# Antibody swaps against a Clostridium DUF5348 protein

A tyrosine on one strand of the target offers a binder both an aromatic ring to lean on and a backbone open to hydrogen bonding. Around it lie hydrophobic side chains, glutamates and arginines. The target is a DUF5348 domain-containing protein from Clostridium, and the binder is an antibody Fv.

Target sequence: MREGYLQHNSQGRYEIPGVTYFTSGERIEIFYDDVWISGRIEYSQREMEYYFLNEEEGIYVYDLSGIKAREVN

Starting design: VH: QVQLVQSGAEVKKPGASVKVSCKASGYNFTSGAMNWVRQAPRQGLEWMGMIHPKYRLKRYAQKFKDRVTMTRDTSTSTVYMELSSLRSEDTAVYYCARAAALDSYAVIDYWGQGTLVTVSS VL: DIVMTQTPLSLSVTPGQPASISCRSSESLVFNDGKNALYWYLHKPGQPPQLLIYLASNRFSGVPDRFSGSGSGTDFTLKISRVEAEDVGVYYCMQQVERPATFGGGTKVEIK

All structures and binding outcomes here are computed, not measured.

H: and L: mark the antibody's heavy and light chains, each numbered sequentially, while target residues have no prefix. Each variant is built on and compared with the template, the best design so far.

## L:Glu27 to Arg and L:Val97 to Thr

What happens when a charge reversal accompanies a small polar swap?

Result: The predicted effect is strongly negative. In the template, L:Glu27 in CDR-L1 rests against Arg46, and the backbone of L:Val97 in CDR-L3 hydrogen bonds to Tyr51. The variant cannot be placed reliably on the target. Repulsion between arginines is plausible, but neither swap is tested alone.

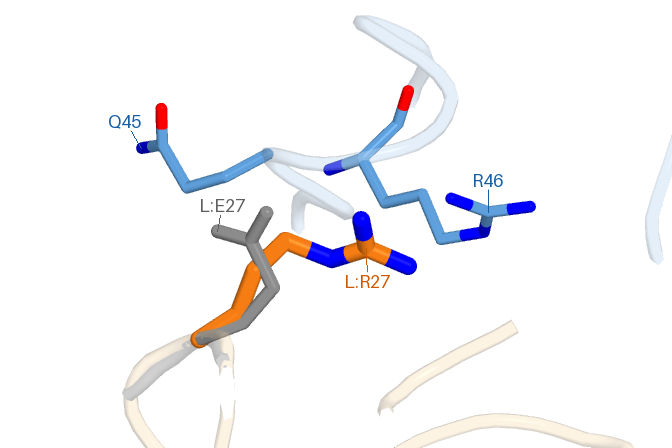
L:Glu27 to Arg, overlaid on the template's pose near Gln45 and Arg46, with the old side chain gray, the new one orange and target residues blue. Each close-up shows one of several predicted models, with close polar atoms joined by dashes; only those that persist from model to model count as bonds in the text.

## L:Gln96 to Met and L:Glu98 to Met

Can methionines replace these polar CDR-L3 residues?

Result: The pair has a large negative predicted effect. The template's L:Gln96 bonds through its backbone to Tyr60, while L:Glu98 hydrogen bonds to Ser44 near the like-charged Glu47. No dependable binding arrangement remains. Methionine removes that charge but is a poor partner for Ser44, which may contribute.

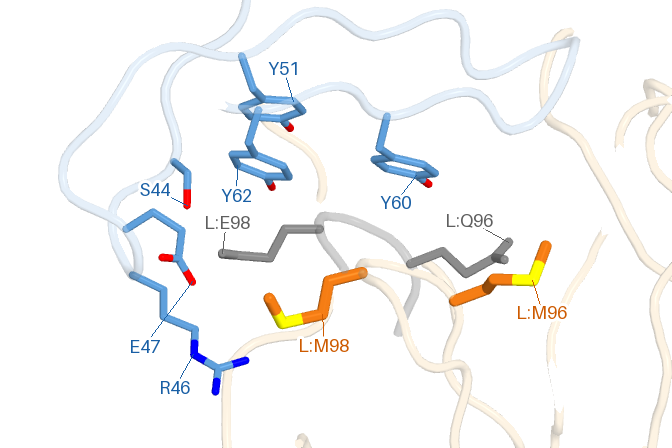
L:Gln96 to Met and L:Glu98 to Met, with Ser44, Glu47 and Tyr60.

## H:Ser104 to Asp and H:Tyr105 to Phe

How does CDR-H3 respond to a new acid and a ring without its hydroxyl?

Result: The predicted effect is sharply negative. Beforehand, H:Ser104 only grazes Glu55 and Glu56, while H:Tyr105 hydrogen bonds to Arg40 and lies against Glu55. The variant's placement is uncertain. Phenylalanine cannot supply the hydroxyl, and aspartate may repel the glutamates, so either could be responsible.

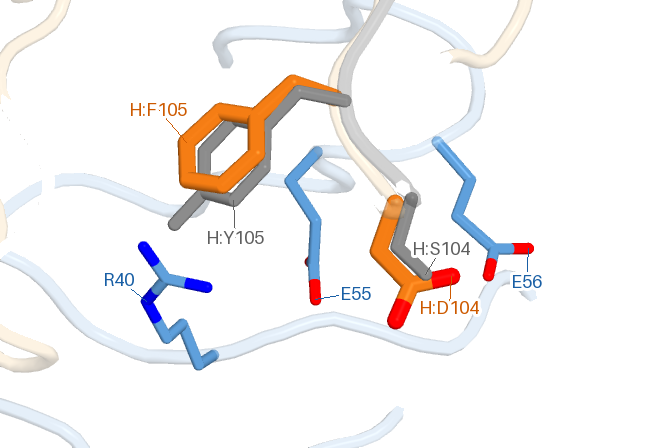
H:Ser104 to Asp and H:Tyr105 to Phe, overlaid on the template's pose near Arg40, Glu55 and Glu56.

## H:Tyr55 to Trp and H:Tyr105 to Trp

What do larger aromatic rings do here?

Result: Their predicted effect is strongly negative. H:Tyr55 in CDR-H2 normally fits against Val35, Glu57 and Ile59, and H:Tyr105 bonds to Arg40. With the tryptophans, no convincing complex emerges. Ring shape or a missing hydroxyl may matter at either position.

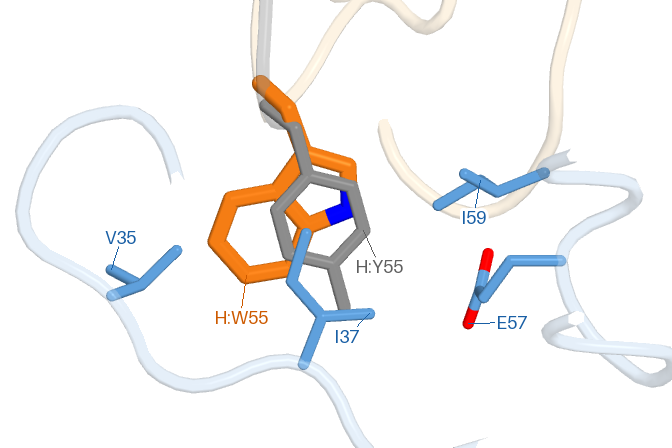
H:Tyr55 to Trp, overlaid on the template's pose beside Val35, Ile37, Glu57 and Ile59.

## H:Leu57 to Thr

Does a smaller, more polar residue suit this CDR-H2 position?

Result: The predicted effect is neutral, so leucine stays. Both side chains touch Tyr32 and Ile59. Elsewhere, H:Arg56 gains a salt bridge to Asp33, and hydrogen bonds form from the H:Gly32 backbone to Glu57 and from L:Asn32 to Glu42. H:Arg59 and L:Arg99 lose their bonds to the Tyr60 and Gly58 backbones, respectively. These changes may cancel out.

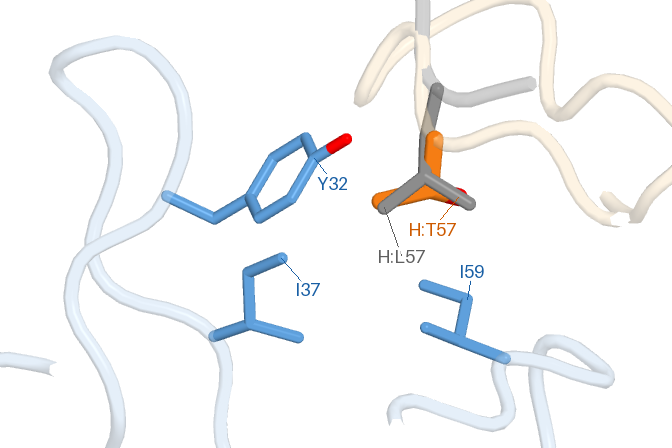
H:Leu57 to Thr, with Tyr32, Ile37 and Ile59.

## H:Tyr55 to Asp and H:Ser104 to Lys

What follows from an acid in CDR-H2 and a base in CDR-H3?

Result: A large negative effect is predicted, and the variant has no trustworthy pose. Lysine might complement Glu55 and Glu56, which H:Ser104 hardly reaches. Aspartate, however, replaces the ring covering Val35 and Ile59 and brings negative charge toward Glu57, a possible cost that this pair cannot isolate.

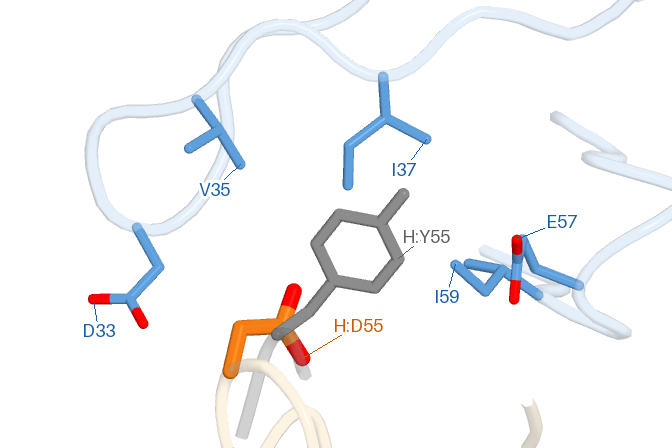
H:Tyr55 to Asp, overlaid on the template's pose near Asp33, Val35, Glu57 and Ile59.

## H:Tyr105 to Arg and L:Val97 to Phe

How does trading a ring for a charge combine with a bulkier CDR-L3?

Result: The predicted effect is heavily negative. The template bonds to Arg40 through H:Tyr105 and to Tyr51 through the L:Val97 backbone, but the variant's contacts cannot be assigned reliably. The new arginine may repel Arg40, or phenylalanine may crowd its loop.

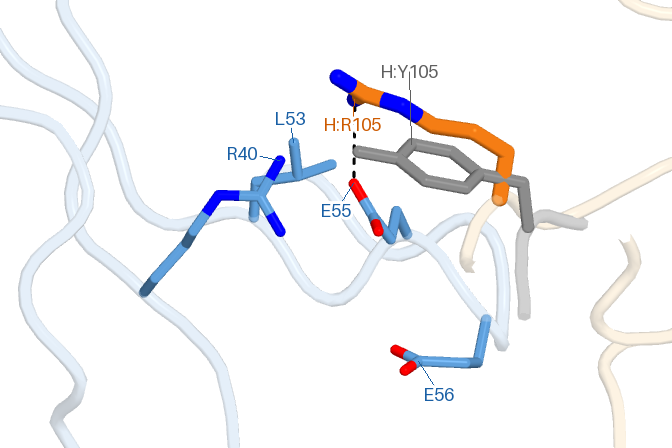
H:Tyr105 to Arg, with Arg40, Leu53, Glu55 and Glu56.

## L:Gln96 to Gly

Does the side chain matter where the backbone makes the contact?

Result: This swap alone has a strongly negative predicted effect. Glycine could in principle keep the backbone bond to Tyr60, yet the antibody finds no well-defined position. Glutamine may support the shape of CDR-L3, which flexible glycine could loosen.

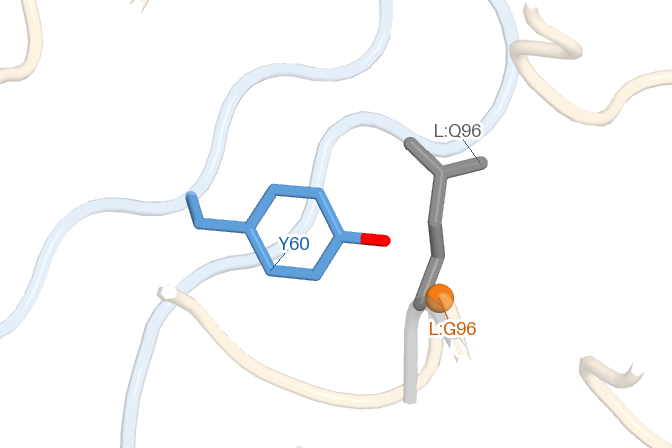
L:Gln96 to Gly, overlaid on the template's pose beside Tyr60.

## H:Tyr55 to His and H:Ser104 to Glu

What comes of pairing a smaller ring with an added glutamate?

Result: The predicted effect is negative by a wide margin, with no reliable complex to inspect. Histidine may cover Val35 and Ile59 less well than tyrosine, and glutamate adds a like charge where serine skims Glu55 and Glu56. The starting design remains the template.

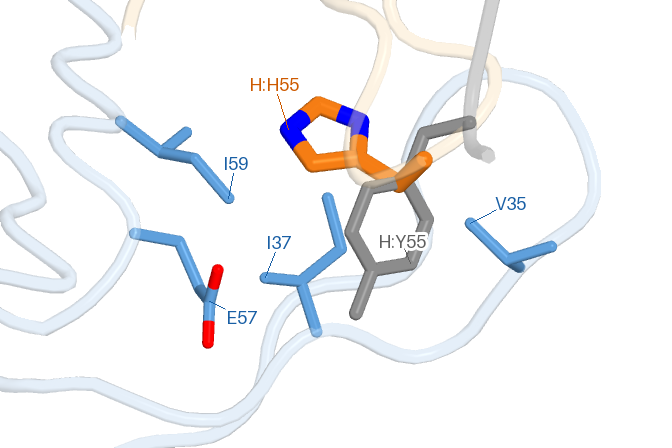
H:Tyr55 to His, with Val35, Ile37, Glu57 and Ile59.

## H:Ser104 to Asn and L:Arg99 to Leu

What do an amide in CDR-H3 and a hydrophobic residue in CDR-L3 change?

Result: The predicted effect is positive, and both swaps enter the template. Like serine, H:Asn104 only brushes Glu55 and Glu56. L:Leu99 keeps the contact with Tyr60 and the backbone bond to Tyr62, but gives up arginine's bond to the Gly58 backbone and its packing against Tyr62. Leucine may suit these aromatic surroundings, although the contacts alone do not explain the gain.

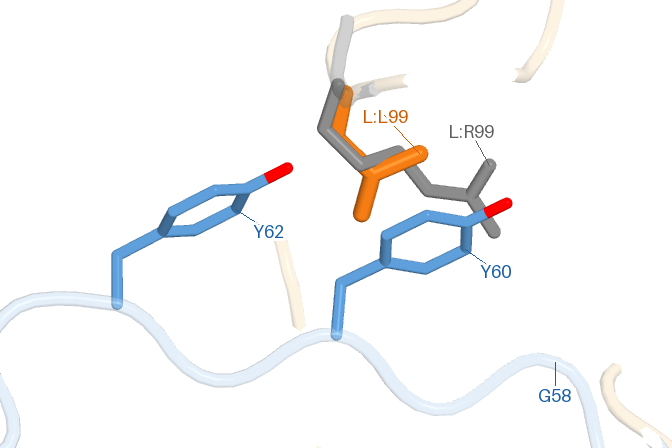
L:Arg99 to Leu, with Gly58, Tyr60 and Tyr62.

## H:Ala101 to Lys and H:Asn104 to Ser

How does CDR-H3 fare with a new lysine and its serine restored?

Result: The predicted effect is about neutral, and neither swap is kept. H:Lys101 lies against Glu56, which alanine scarcely reaches, while position H:104 stays in marginal contact with Glu55 and Glu56. The opposite charges meet without forming a salt bridge.

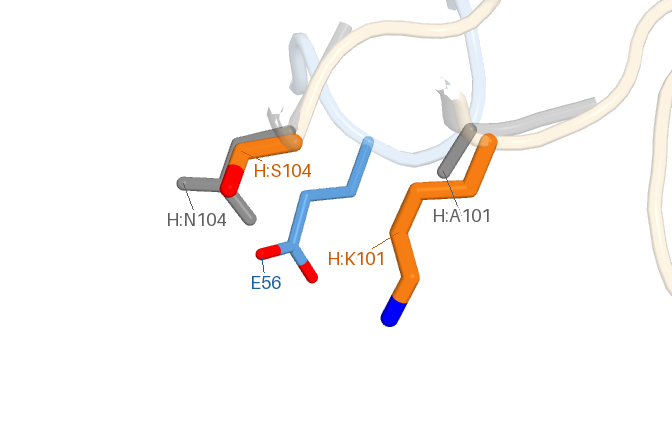
H:Ala101 to Lys and H:Asn104 to Ser, beside Glu56.

## L:Leu38 to Phe

Does a larger hydrophobic residue in CDR-L1 matter?

Result: The predicted effect is negligible, and the template stands. Neither residue touches the target consistently. Elsewhere, H:Asn104 settles against Glu56 and bonds to it backbone to backbone, without evident benefit.

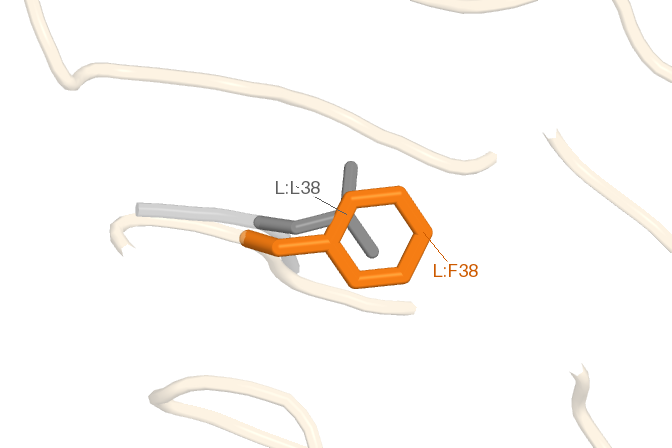
L:Leu38 to Phe, with no target residue near enough to draw.

## L:Asn32 to Ser

What happens when a CDR-L1 amide becomes a shorter hydroxyl side chain?

Result: The predicted effect is strongly positive, and serine joins the template. Asparagine touches Ser24 and Gly25 and bonds to the Ser24 backbone. Serine loses that bond and the Gly25 contact, but keeps its own backbone bond to Glu42 and adds one from its side chain.

A short hydroxyl donor probably fits this carboxylate well. The backbone bond between H:Asn104 and Glu56 also appears, but it brings no gain in the preceding variant, making the fit around Glu42 the likelier explanation.

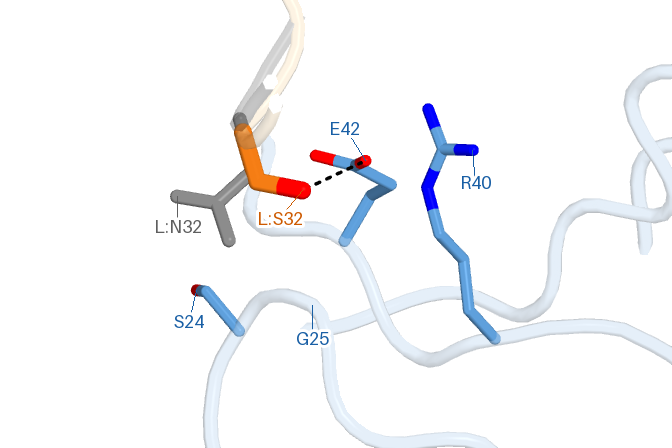
L:Asn32 to Ser, with Ser24, Gly25, Arg40 and Glu42.

## H:Leu57 to Tyr and L:Glu98 to Asp

How does a new CDR-H2 ring combine with a shorter CDR-L3 acid?

Result: Together they have a positive predicted effect, and both are carried forward. H:Tyr57 keeps leucine's contacts with Tyr32 and Ile59, reaches Tyr60 and bonds to its backbone. L:Asp98 retains the Ser44 bond and adds one to Tyr62, losing the Arg46 salt bridge that glutamate makes in this template.

Nearby, H:Arg59 trades its bond to the Tyr60 backbone for contact with Tyr62. L:Ser32 gains a bond to Arg40, the L:Leu99 backbone bonds to Arg46, and H:Ala106 loses contact with Glu57. A closer fit around the target's tyrosines may explain the gain, but neither swap earns separate credit.

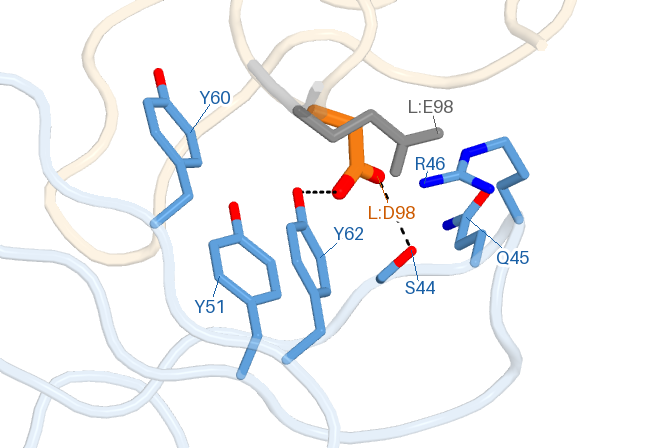
L:Glu98 to Asp, with Ser44, Arg46, Tyr60 and Tyr62.

## H:Asn104 to Asp and L:Phe31 to Asn

What if CDR-H3 gains an acid while CDR-L1 exchanges a ring for an amide?

Result: The predicted effect is strongly negative, so the template is unchanged. L:Phe31 lies across Glu42 and Leu53, whereas asparagine merely grazes Arg40. H:Asp104 loses the backbone bond to Glu56 and sits against that like-charged residue. L:Asp33 also comes close to Glu55, while H:Ala106 regains contact with Glu57. Lost packing and repulsion may both contribute.

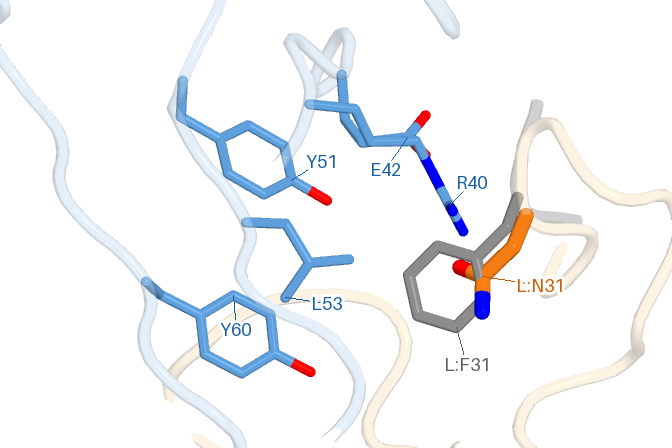
L:Phe31 to Asn, with Arg40, Glu42 and Leu53.

## H:Ala101 to Pro and H:Asn104 to Ser

How does CDR-H3 take a rigid proline alongside serine?

Result: The predicted effect is essentially neutral, and neither swap is adopted. Proline, like alanine, hardly meets Glu56. H:Ser104 lacks the backbone bond to Glu56, and H:Ala106 gains contact with Glu57, suggesting that the bond is dispensable or compensated.

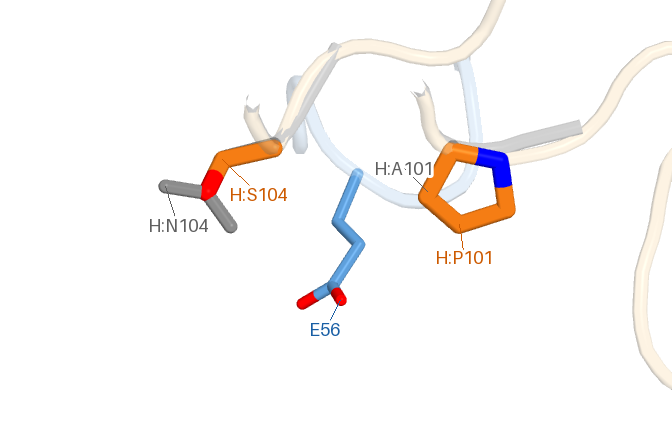
H:Ala101 to Pro and H:Asn104 to Ser, beside Glu56.

## The resulting design

The best design carries H:Leu57 to Tyr, H:Ser104 to Asn, L:Asn32 to Ser, L:Glu98 to Asp and L:Arg99 to Leu. Relative to the start, their combined predicted effect is strongly positive, and the interface is modelled with confidence.

Final design: VH: QVQLVQSGAEVKKPGASVKVSCKASGYNFTSGAMNWVRQAPRQGLEWMGMIHPKYRYKRYAQKFKDRVTMTRDTSTSTVYMELSSLRSEDTAVYYCARAAALDNYAVIDYWGQGTLVTVSS VL: DIVMTQTPLSLSVTPGQPASISCRSSESLVFSDGKNALYWYLHKPGQPPQLLIYLASNRFSGVPDRFSGSGSGTDFTLKISRVEAEDVGVYYCMQQVDLPATFGGGTKVEIK

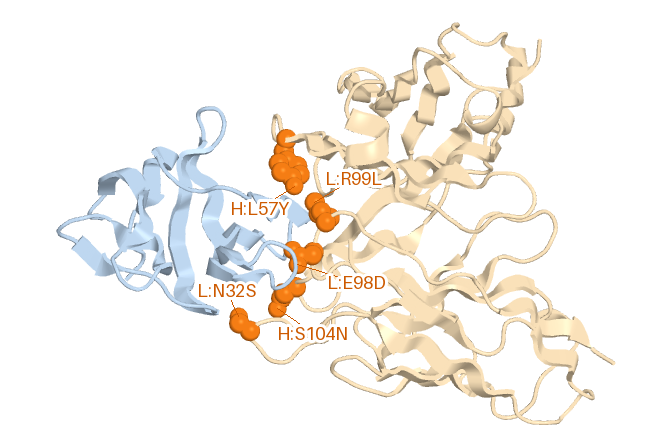
The whole complex, with the target pale blue, the binder pale orange and side chains changed from the start as orange spheres.

## What this target wants from a binder

The predictions most clearly favor a small hydroxyl at L:32, facing Glu42 and Arg40. They also favor designs that keep H:Tyr55 over Val35, Ile37 and Ile59, H:Tyr105 at Arg40 and Glu55, and L:Phe31 against Glu42 and Leu53. Around Tyr60 and Tyr62, they prefer tyrosine at H:57, a short acid at L:98 and leucine at L:99. Apart from L:32, these preferences rest on paired swaps.

H:His52 bonds to Glu57 and H:Arg56 pairs with Asp33, though neither is varied. Backbone bonds from H:Ala106, L:Gln96, L:Val97 and L:Leu99 suggest that loop shape matters too.

The predictions favor a small neutral residue, serine or asparagine, at H:104. They argue against glycine at L:96 and, less directly, against replacing the established aromatic rings, placing acids near Glu55 to Glu57, or pointing arginines at Arg40 and Arg46.